A leucine, set among charged side chains on one helix, marked the site studied here on a helicase from Frankiaceae, whose sequence may represent a single domain. The site combined this helix with a neighbouring loop and the start of another helix, and the binder was a 115-residue nanobody. All structures and binding effects were computed from models of the complex, and none was measured.

Target sequence: MNNEPQIAAADRARRRERLEHSVQQLSDAQVQADEDEFRLGLAALREFSHNHGHTRVPDGQLDPSGFPLATWVAGQRVAHLEDRLPPARRSALERIPGWQWEPATQR

Starting nanobody: QVQLVESGGGLVQAGGSLRLSCAASGFTSPILQMAWYRQAPGKEREWVAAIFAGRVGTKYADSVKGRFTISRDNAKNTVYLQMNSLKPEDTAVYYCYVFTDEPYWGQGTQVTVSA

Modelled complex:
């Protein structure tokens, strides 16, 4: 019996498994980086709210630490409008004092 | 025990270069930001450069863009500030800063740039 096809198939399976593992590791790293960025943005927004009493970050304003808070906040509002914001993130933002999803229409 | 150990400060003539280092140890939470701040005599502490987590990456104050480079050695958990084309206006105490779920500050290292 010639086992060359079975050996080649096993070799291809091992290569595919290594590739899938590498892709999973990259995906996990991207998820962690995305979570770390959210935590950082949330901390910056919390500080802004504490210092100003509201969350209406002016366009183009950088946080005193250089974090691009205005851009980040706009991204969260857009994600919410497009139903891309996970419920846990929505809840975390809503706990920030003075948070509003539509700050231009606040009353 | 969290520790930040700064080094590399000193006296340099205008146009010269210095490299600051900050070795970070004892952290158990993910580091979200590493940065350098500076404080000149009689002035408020000001942000110089930062490495932020995620897609934000590195950012620089306008006064140092193109002259200073922040970098990090993950294996040593150390952040660097390469300072080139130094000016007398860069004279200050430079502070290492690390943020996790709370801020941590180094003790500062003096940089003096003579005319």
């Amino acid at each position: 019996m010639n086992n060359e096809p079975q050996i080649a198939a096993a070799d291809r399976a091992r290569r595919r498994e290594r590739l899938e593992h590498s892709v999973q590791q990259l995906s996990d790293a991207q998820v962690q980086a995305d979570e770390d960025e959210f935590r950082l943005g949330l901390a910056a927004l919390r500080e802004f709210s504490h210092n100003h009493g509201h969350t209406r970050v002016p366009d183009g304003q950088l946080d005193p630490s250089g974090f691009p808070l205005a851009t980040w906040v706009a991204g969260q509002r857009v994600a919410h409008l497009e139903d891309r914001l996970p419920p846990a993130r929505r809840s975390a933002l809503e706990r920030i004092p003075g948070w509003q999803w539509e700050p231009a229409t606040q009353r | 025990q969290v520790q930040l150990v700064e080094s590399g400060g000193g006296l340099v003539q205008a146009g010269g270069s210095l490299r600051l280092s900050c070795a970070a140890s004892g952290f158990t939470s993910p580091i979200l930001q590493m940065a350098w701040y500076r404080q000149a005599p009689g002035k408020e502490r000001e942000w110089v450069a930062a490495i932020f987590a995620g897609r934000v990456g590195t950012k620089y104050a306008d006064s140092v863009k193109g002259r200073f480079t922040i970098s990090r050695d993950n294996a040593k958990n150390t952040v660097y500030l390469q300072m080139n084309s130094l000016k007398p206006e860069d004279t200050a105490v430079y502070y290492c800063y690390v943020f996790t779920d709370e801020p941590y500050w180094g003790q500062g290292t003096q940089v003096t740039v003579s005319a």

Residues were numbered sequentially along each chain, without an antibody numbering scheme. In the starting model, the target's leucine, L40, was surrounded by nanobody L32 (CDR1), F52 (CDR2) and F99 (CDR3). Nanobody A53 and R55 met the target's acidic D36 and E37, while V56 and framework W47 lay against the target loop spanning S65 to P68. Each step mutated the nanobody and compared the variant with the reference, the best design up to that point.

## Step 1: L32E + A50T + R55S

The first variant carried L32->E + A50->T + R55->S. L32 had packed against target D36, R39 and L40, A50 had grazed target S65, and R55 had made a backbone hydrogen bond to target E37. The variant was predicted to bind far more weakly than the reference. No reliable pose emerged. A carboxylate beside target D36 and L40 was a plausible liability, although the three mutations could not be separated.

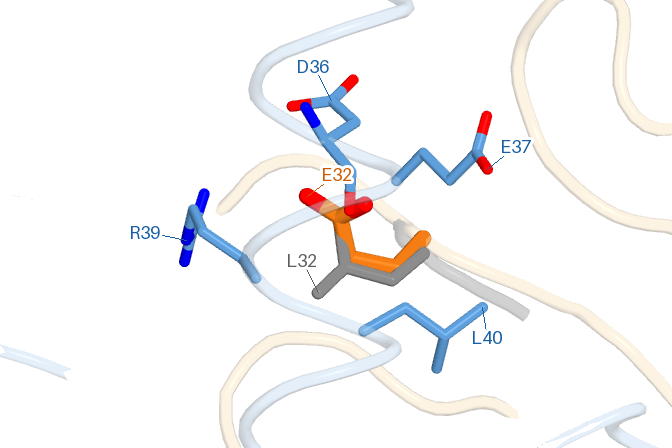
L32->E laid onto the earlier design's pose near target D36, E37, R39 and L40, with the old side chain gray, the new one orange and target residues blue. Here and below, any dashes link polar atoms that lie close in one sampled model; the text follows the consensus of the predictions, so the two can differ.

## Step 2: L32V + G54D

L32->V + G54->D shortened the leucine lying on target D36, R39 and L40, and replaced a CDR2 glycine that had just reached target A33 and E37. The pair was classed as strongly affinity-lowering in the prediction. The model could not place the variant with confidence. Valine may have fallen short of the helix, or aspartate may have been repelled by its acidic residues.

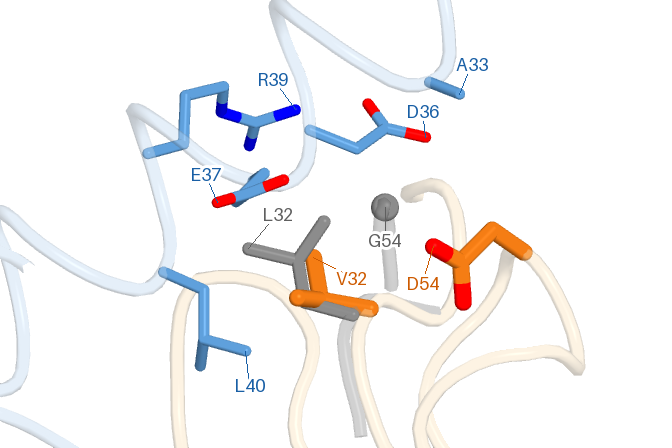
L32->V + G54->D laid onto the earlier design's pose, with target A33, D36, E37, R39 and L40.

## Step 3: L32R

L32->R alone changed the residue resting on target D36, R39 and L40. For this binder, the mutation was predicted to hinder binding severely, and no dependable pose was found. Although arginine could in principle pair with target D36, it would also bring positive charge close to target R39 and remove a compact hydrophobic partner for L40.

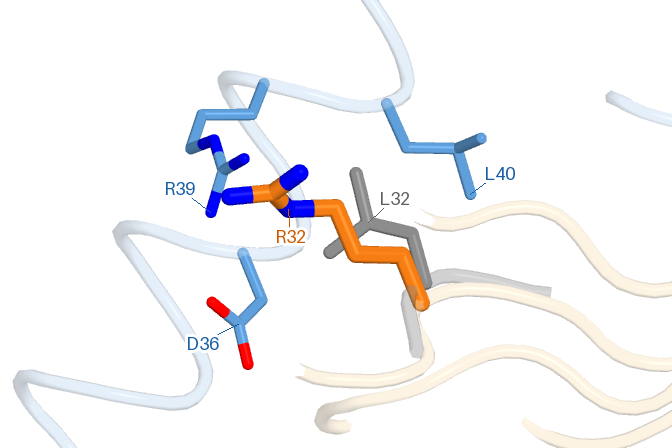
L32->R laid onto the earlier design's pose, with target D36, R39 and L40.

## Step 4: Q33R

Q33->R replaced a CDR1 glutamine in marginal contact with target L40 and S65. Computed affinity fell sharply relative to the reference, and the binding mode became uncertain. The sparse original contacts did not explain so large a loss, but a long, charged side chain may have fitted poorly between the target's helix and loop.

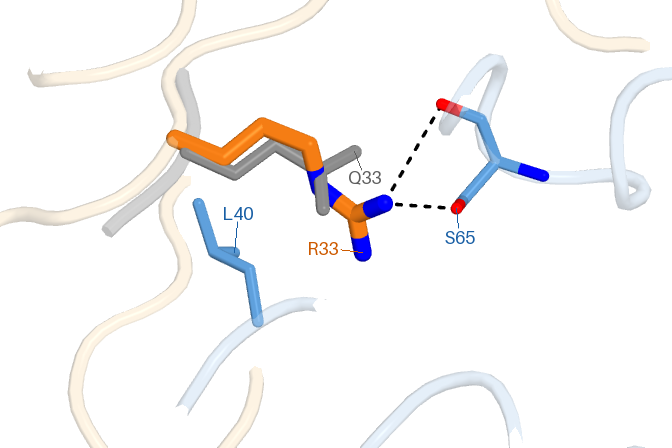
Q33->R, with target L40 and S65.

## Step 5: L32W + R55H + F99E

This step combined L32->W + R55->H + F99->E. L32 had covered target D36, R39 and L40, R55 had bonded to target E37 through backbone, and F99 had packed on target L40 and A43. In the presence of these mutations, modelled binding appeared greatly diminished. No credible complex was obtained. Two hydrophobic neighbours of target L40 had changed at once, one gaining bulk and the other charge, and either could have disturbed the packing.

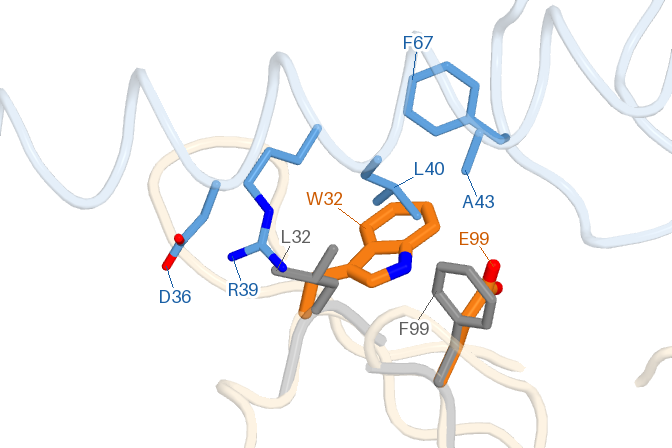
L32->W and F99->E laid onto the earlier design's pose, with target D36, R39, L40, A43 and F67.

## Step 6: V56N

V56->N altered a CDR2 valine that had packed against target E37, F67 and P68. Against the reference, the variant was expected to bind much more weakly, and it adopted no well-defined pose. The result suggested that the surface formed by target F67 and P68 needed a nonpolar partner, since an amide there would shed water with little in return.

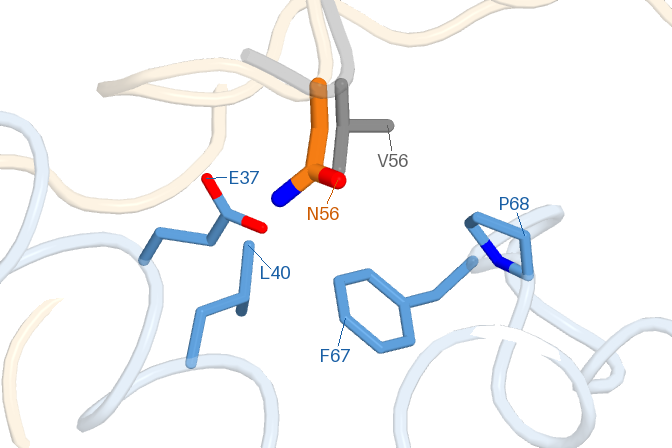
V56->N laid onto the earlier design's pose, with target E37, L40, F67 and P68.

## Step 7: L32M + V56L + F99L

L32->M + V56->L + F99->L exchanged three hydrophobic residues for others. L32 had contacted target D36, R39 and L40, V56 target E37, F67 and P68, and F99 target L40 and A43. The prediction marked the set as strongly affinity-lowering, with no trustworthy pose. Hydrophobicity alone therefore seemed insufficient, and shape probably mattered at one or more of these positions.

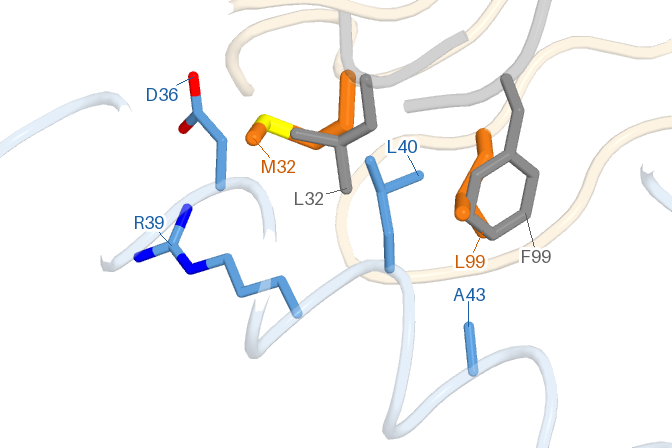
L32->M and F99->L, with target D36, R39, L40 and A43.

## Step 8: F52N

F52->N replaced the CDR2 ring that had packed on target L40, G66 and F67. The mutation was predicted to help binding, and the variant became the reference. N52 still touched target L40 and F67 and added a hydrogen bond to the backbone of target G66. Nanobody Q33 now packed on target L40 and bonded to the backbone of target S65, while nanobody W47 lost its own bond to that backbone. The smaller, polar residue probably let the nanobody settle more closely against the loop.

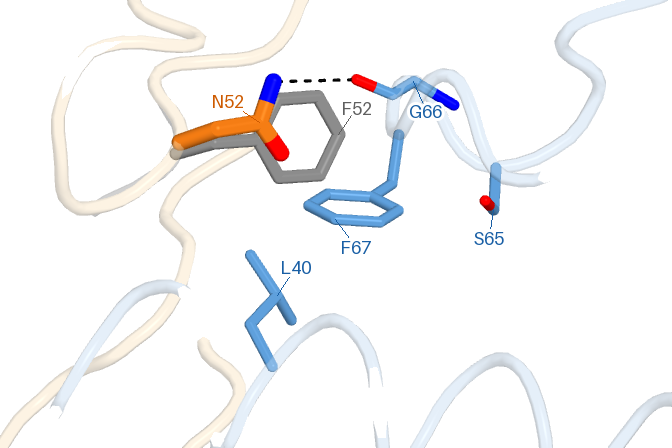
F52->N, with target L40, S65, G66 and F67.

## Step 9: A50G

A50->G removed a methyl group that, in the new reference, packed on target G66. Predicted affinity dropped steeply, and the variant could not be positioned reliably. Because target G66 had no side chain, the methyl may have filled a small space against its backbone. Glycine could also have loosened the strand leading into CDR2.

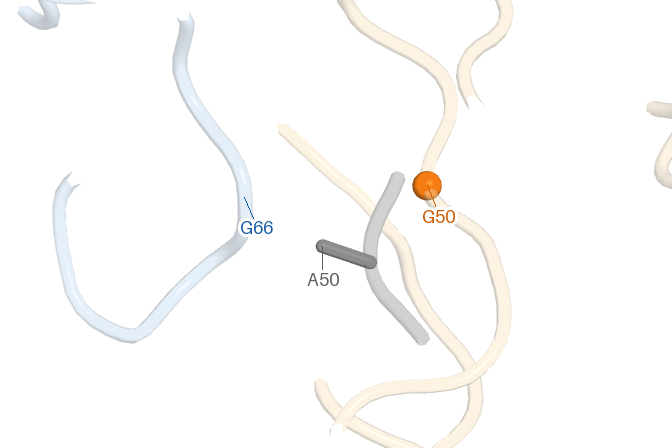
A50->G, with target G66.

## Step 10: P30T

P30->T changed a CDR1 proline that had only brushed target D36. Modelled binding appeared essentially unaffected, and the reference was kept. T30 made glancing contact with target D36 and R39, consistent with a peripheral position that did not depend on the proline ring.

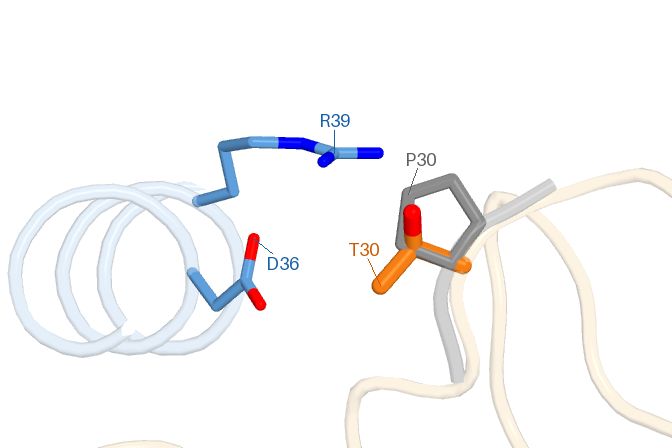
P30->T, with target D36 and R39.

## Step 11: Q33K + V56Y

In Q33->K + V56->Y, the glutamine had packed on target L40 and bonded to the S65 backbone, and the valine had lain on target E37, F67 and P68. The variant was predicted to bind more weakly than the reference.

K33 kept the glutamine's contacts and added packing and another hydrogen bond with target S65, while Y56 extended the valine's reach to target T71 and W72. Nanobody R55 gained a salt bridge with target E37, and nanobody K59 packed on target G66. These added contacts did not explain the loss, though partial burial of the lysine charge or tyrosine hydroxyl may have contributed.

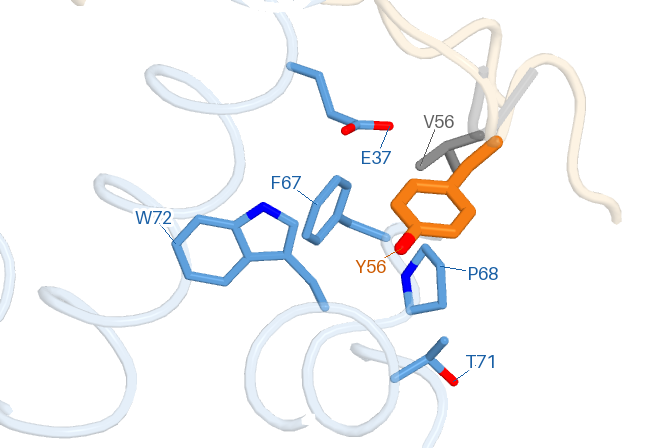
V56->Y, with target E37, F67, P68, T71 and W72.

## Step 12: P30S + R55K + P103K

The next variant carried P30->S + R55->K + P103->K. P30 had grazed target D36, R55 had made a backbone hydrogen bond to target E37, and P103 in CDR3 had lacked any steady contact. The combination was computed to be affinity-enhancing and was carried forward as the reference.

S30 lightly touched target Q32, D36 and R39, K55 kept the backbone bond, and K103 formed a salt bridge with target E47. This charge pair, farther along the helix, was the most evident explanation, but no variant isolated it.

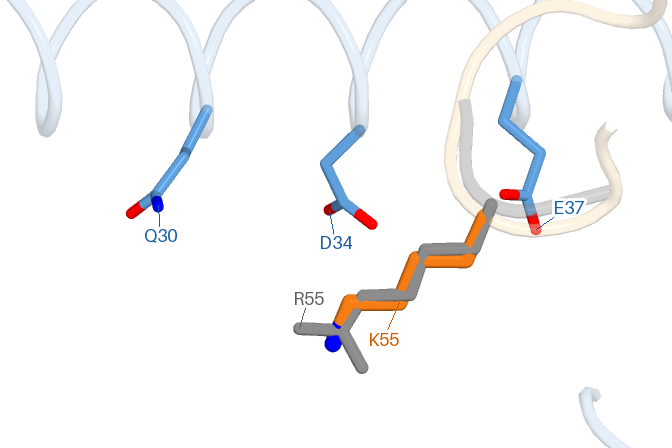
R55->K, with target Q30, D34 and E37.

## Step 13: L32E + A53H + K55Y

L32->E + A53->H + K55->Y altered three residues along the target helix. L32 had packed on target D36, R39 and L40, A53 had rested on target D36, and K55 had bonded through backbone to target E37. Together the mutations were predicted to hinder binding severely, and no convincing pose remained. Glutamate at nanobody position 32 was again a suspect, as in step 1, but crowding by histidine or loss of the lysine charge could also have been responsible.

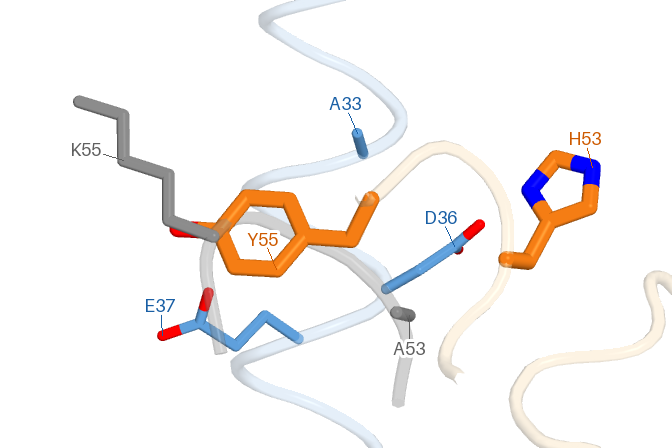
K55->Y and A53->H laid onto the earlier design's pose, with target A33, D36 and E37.

## Step 14: G54A + V56I

G54->A + V56->I added one carbon at each of two CDR2 positions. G54 had skimmed target A33 and E37, while V56 had packed on target E37, F67 and P68 and made a backbone hydrogen bond to E37. Expected affinity fell far below that of the reference.

A54 packed on target A33, I56 kept the valine's packing without its hydrogen bond, and nanobody W47 reached target P64. However, nanobody N52 lost contact with target F67, A53 with target D36, and K55 lost its backbone bond to target E37. CDR2 appeared to have shifted as a whole, perhaps because its turn needed glycine, although isoleucine could not be excluded as the cause.

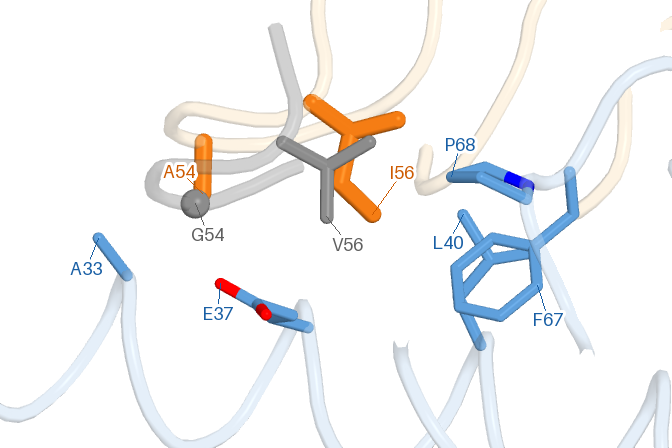
V56->I and G54->A, with target A33, E37, L40, F67 and P68.

## Step 15: V56F + K59T

V56->F + K59->T replaced the valine that packed on target E37, F67 and P68 and bonded through backbone to E37, along with a CDR2 lysine lying on target P68. With both mutations present, modelled binding appeared enhanced, and this variant became the reference.

F56 lacked the backbone bond but covered target E37, F67, P68, T71 and W72. T59 bonded to the backbone of target G66, and nanobody K55 gained a salt bridge with target E37. Phenylalanine plausibly suited this largely nonpolar patch. Yet tyrosine had reached the same residues in step 11, so the different outcomes could have reflected either its hydroxyl or the accompanying mutations.

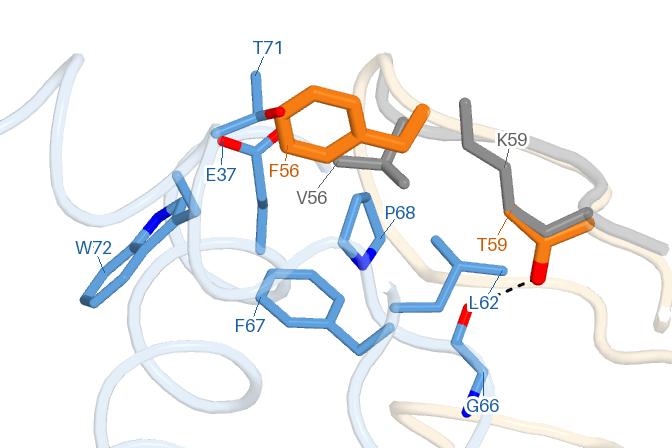
V56->F + K59->T, with target E37, L62, G66, F67, P68, T71 and W72.

## Step 16: A53V

A53->V enlarged the alanine resting on target D36. Variant and reference were predicted to bind about equally, so the mutation was not retained. V53 packed on target A33 as well as D36, nanobody Q33 packed on target S65, and nanobody Y37 bonded to the backbone of target P64. The position seemed to accommodate a little more bulk without profiting from it.

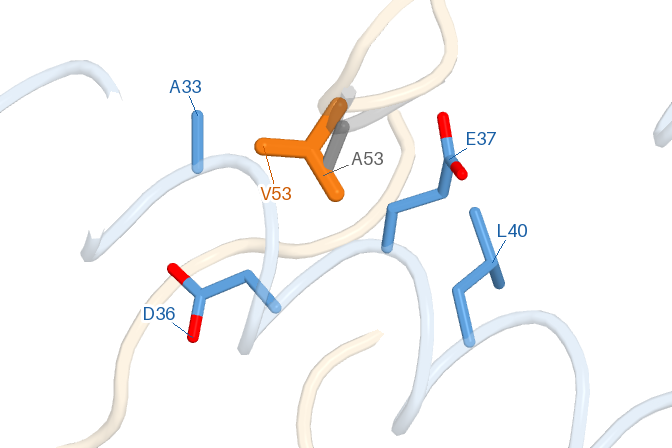
A53->V, with target A33, D36, E37 and L40.

## Step 17: N52I

N52->I changed the asparagine that, in this reference, packed on target L40 and F67. The mutation was predicted to be affinity-lowering and was not kept. I52 touched the same two residues, so contacts alone did not account for the loss. With phenylalanine also less favorable in step 8, a compact polar group seemed to suit this space beside the loop backbone better than a larger hydrophobic one.

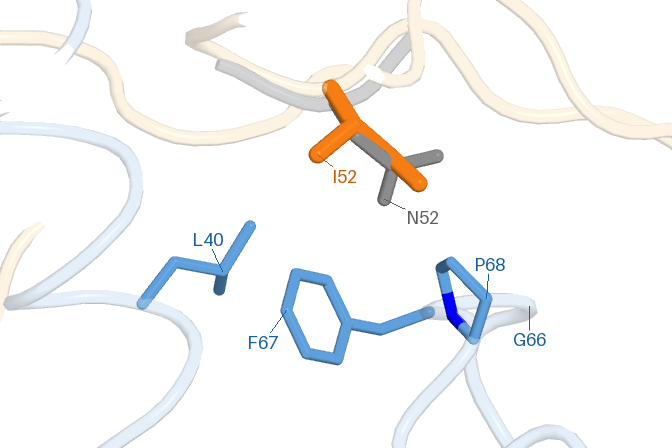
N52->I, with target L40, G66, F67 and P68.

## The resulting design

The best design was that of step 15, carrying P30->S + F52->N + R55->K + V56->F + K59->T + P103->K. It was predicted to bind far better than the starting nanobody, and its interface was modelled with confidence.

Final nanobody: QVQLVESGGGLVQAGGSLRLSCAASGFTSSILQMAWYRQAPGKEREWVAAINAGKFGTTYADSVKGRFTISRDNAKNTVYLQMNSLKPEDTAVYYCYVFTDEKYWGQGTQVTVSA

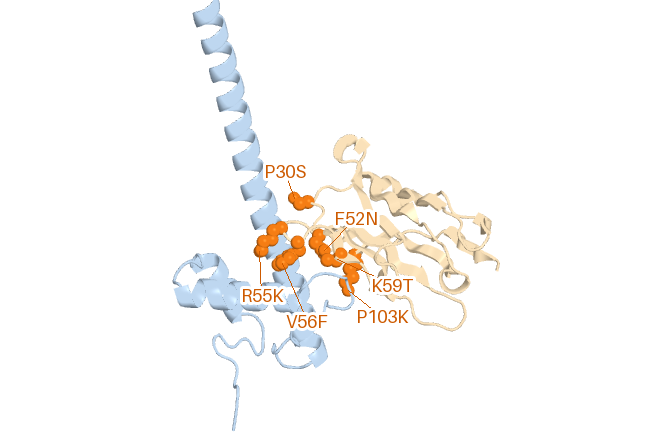
The whole final complex, with the target pale blue, the nanobody pale orange and side chains that differ from the start shown as orange spheres.

## What the predictions favored

The predictions favored enclosing target L40 with nanobody L32, Q33, N52 and F99. Leucine at position 32 and phenylalanine at 99 supplied hydrophobic packing, and every variant altering either fared far worse, although only L32->R was tested alone. Position 52 favored asparagine over phenylalanine or isoleucine.

Along the target loop, the preferred design offered hydrogen bonds to exposed backbone, from nanobody Q33 and W47 to target S65 and from nanobody T59 to target G66. It also kept A50 and placed a nonpolar ring, F56, across target F67, P68, T71 and W72. At the margins, nanobody K55 and K103 paired with target E37 and E47. The gains involving positions 55, 56, 59 and 103 all came in combinations, so their individual contributions remained uncertain.

Nanobody positions 30 and 53 tolerated modest changes. The predictions argued against charge at positions 32 and 33, glycine at 50, asparagine at 56 and, less certainly, any side chain in place of G54. Additional contacts did not by themselves indicate tighter predicted binding.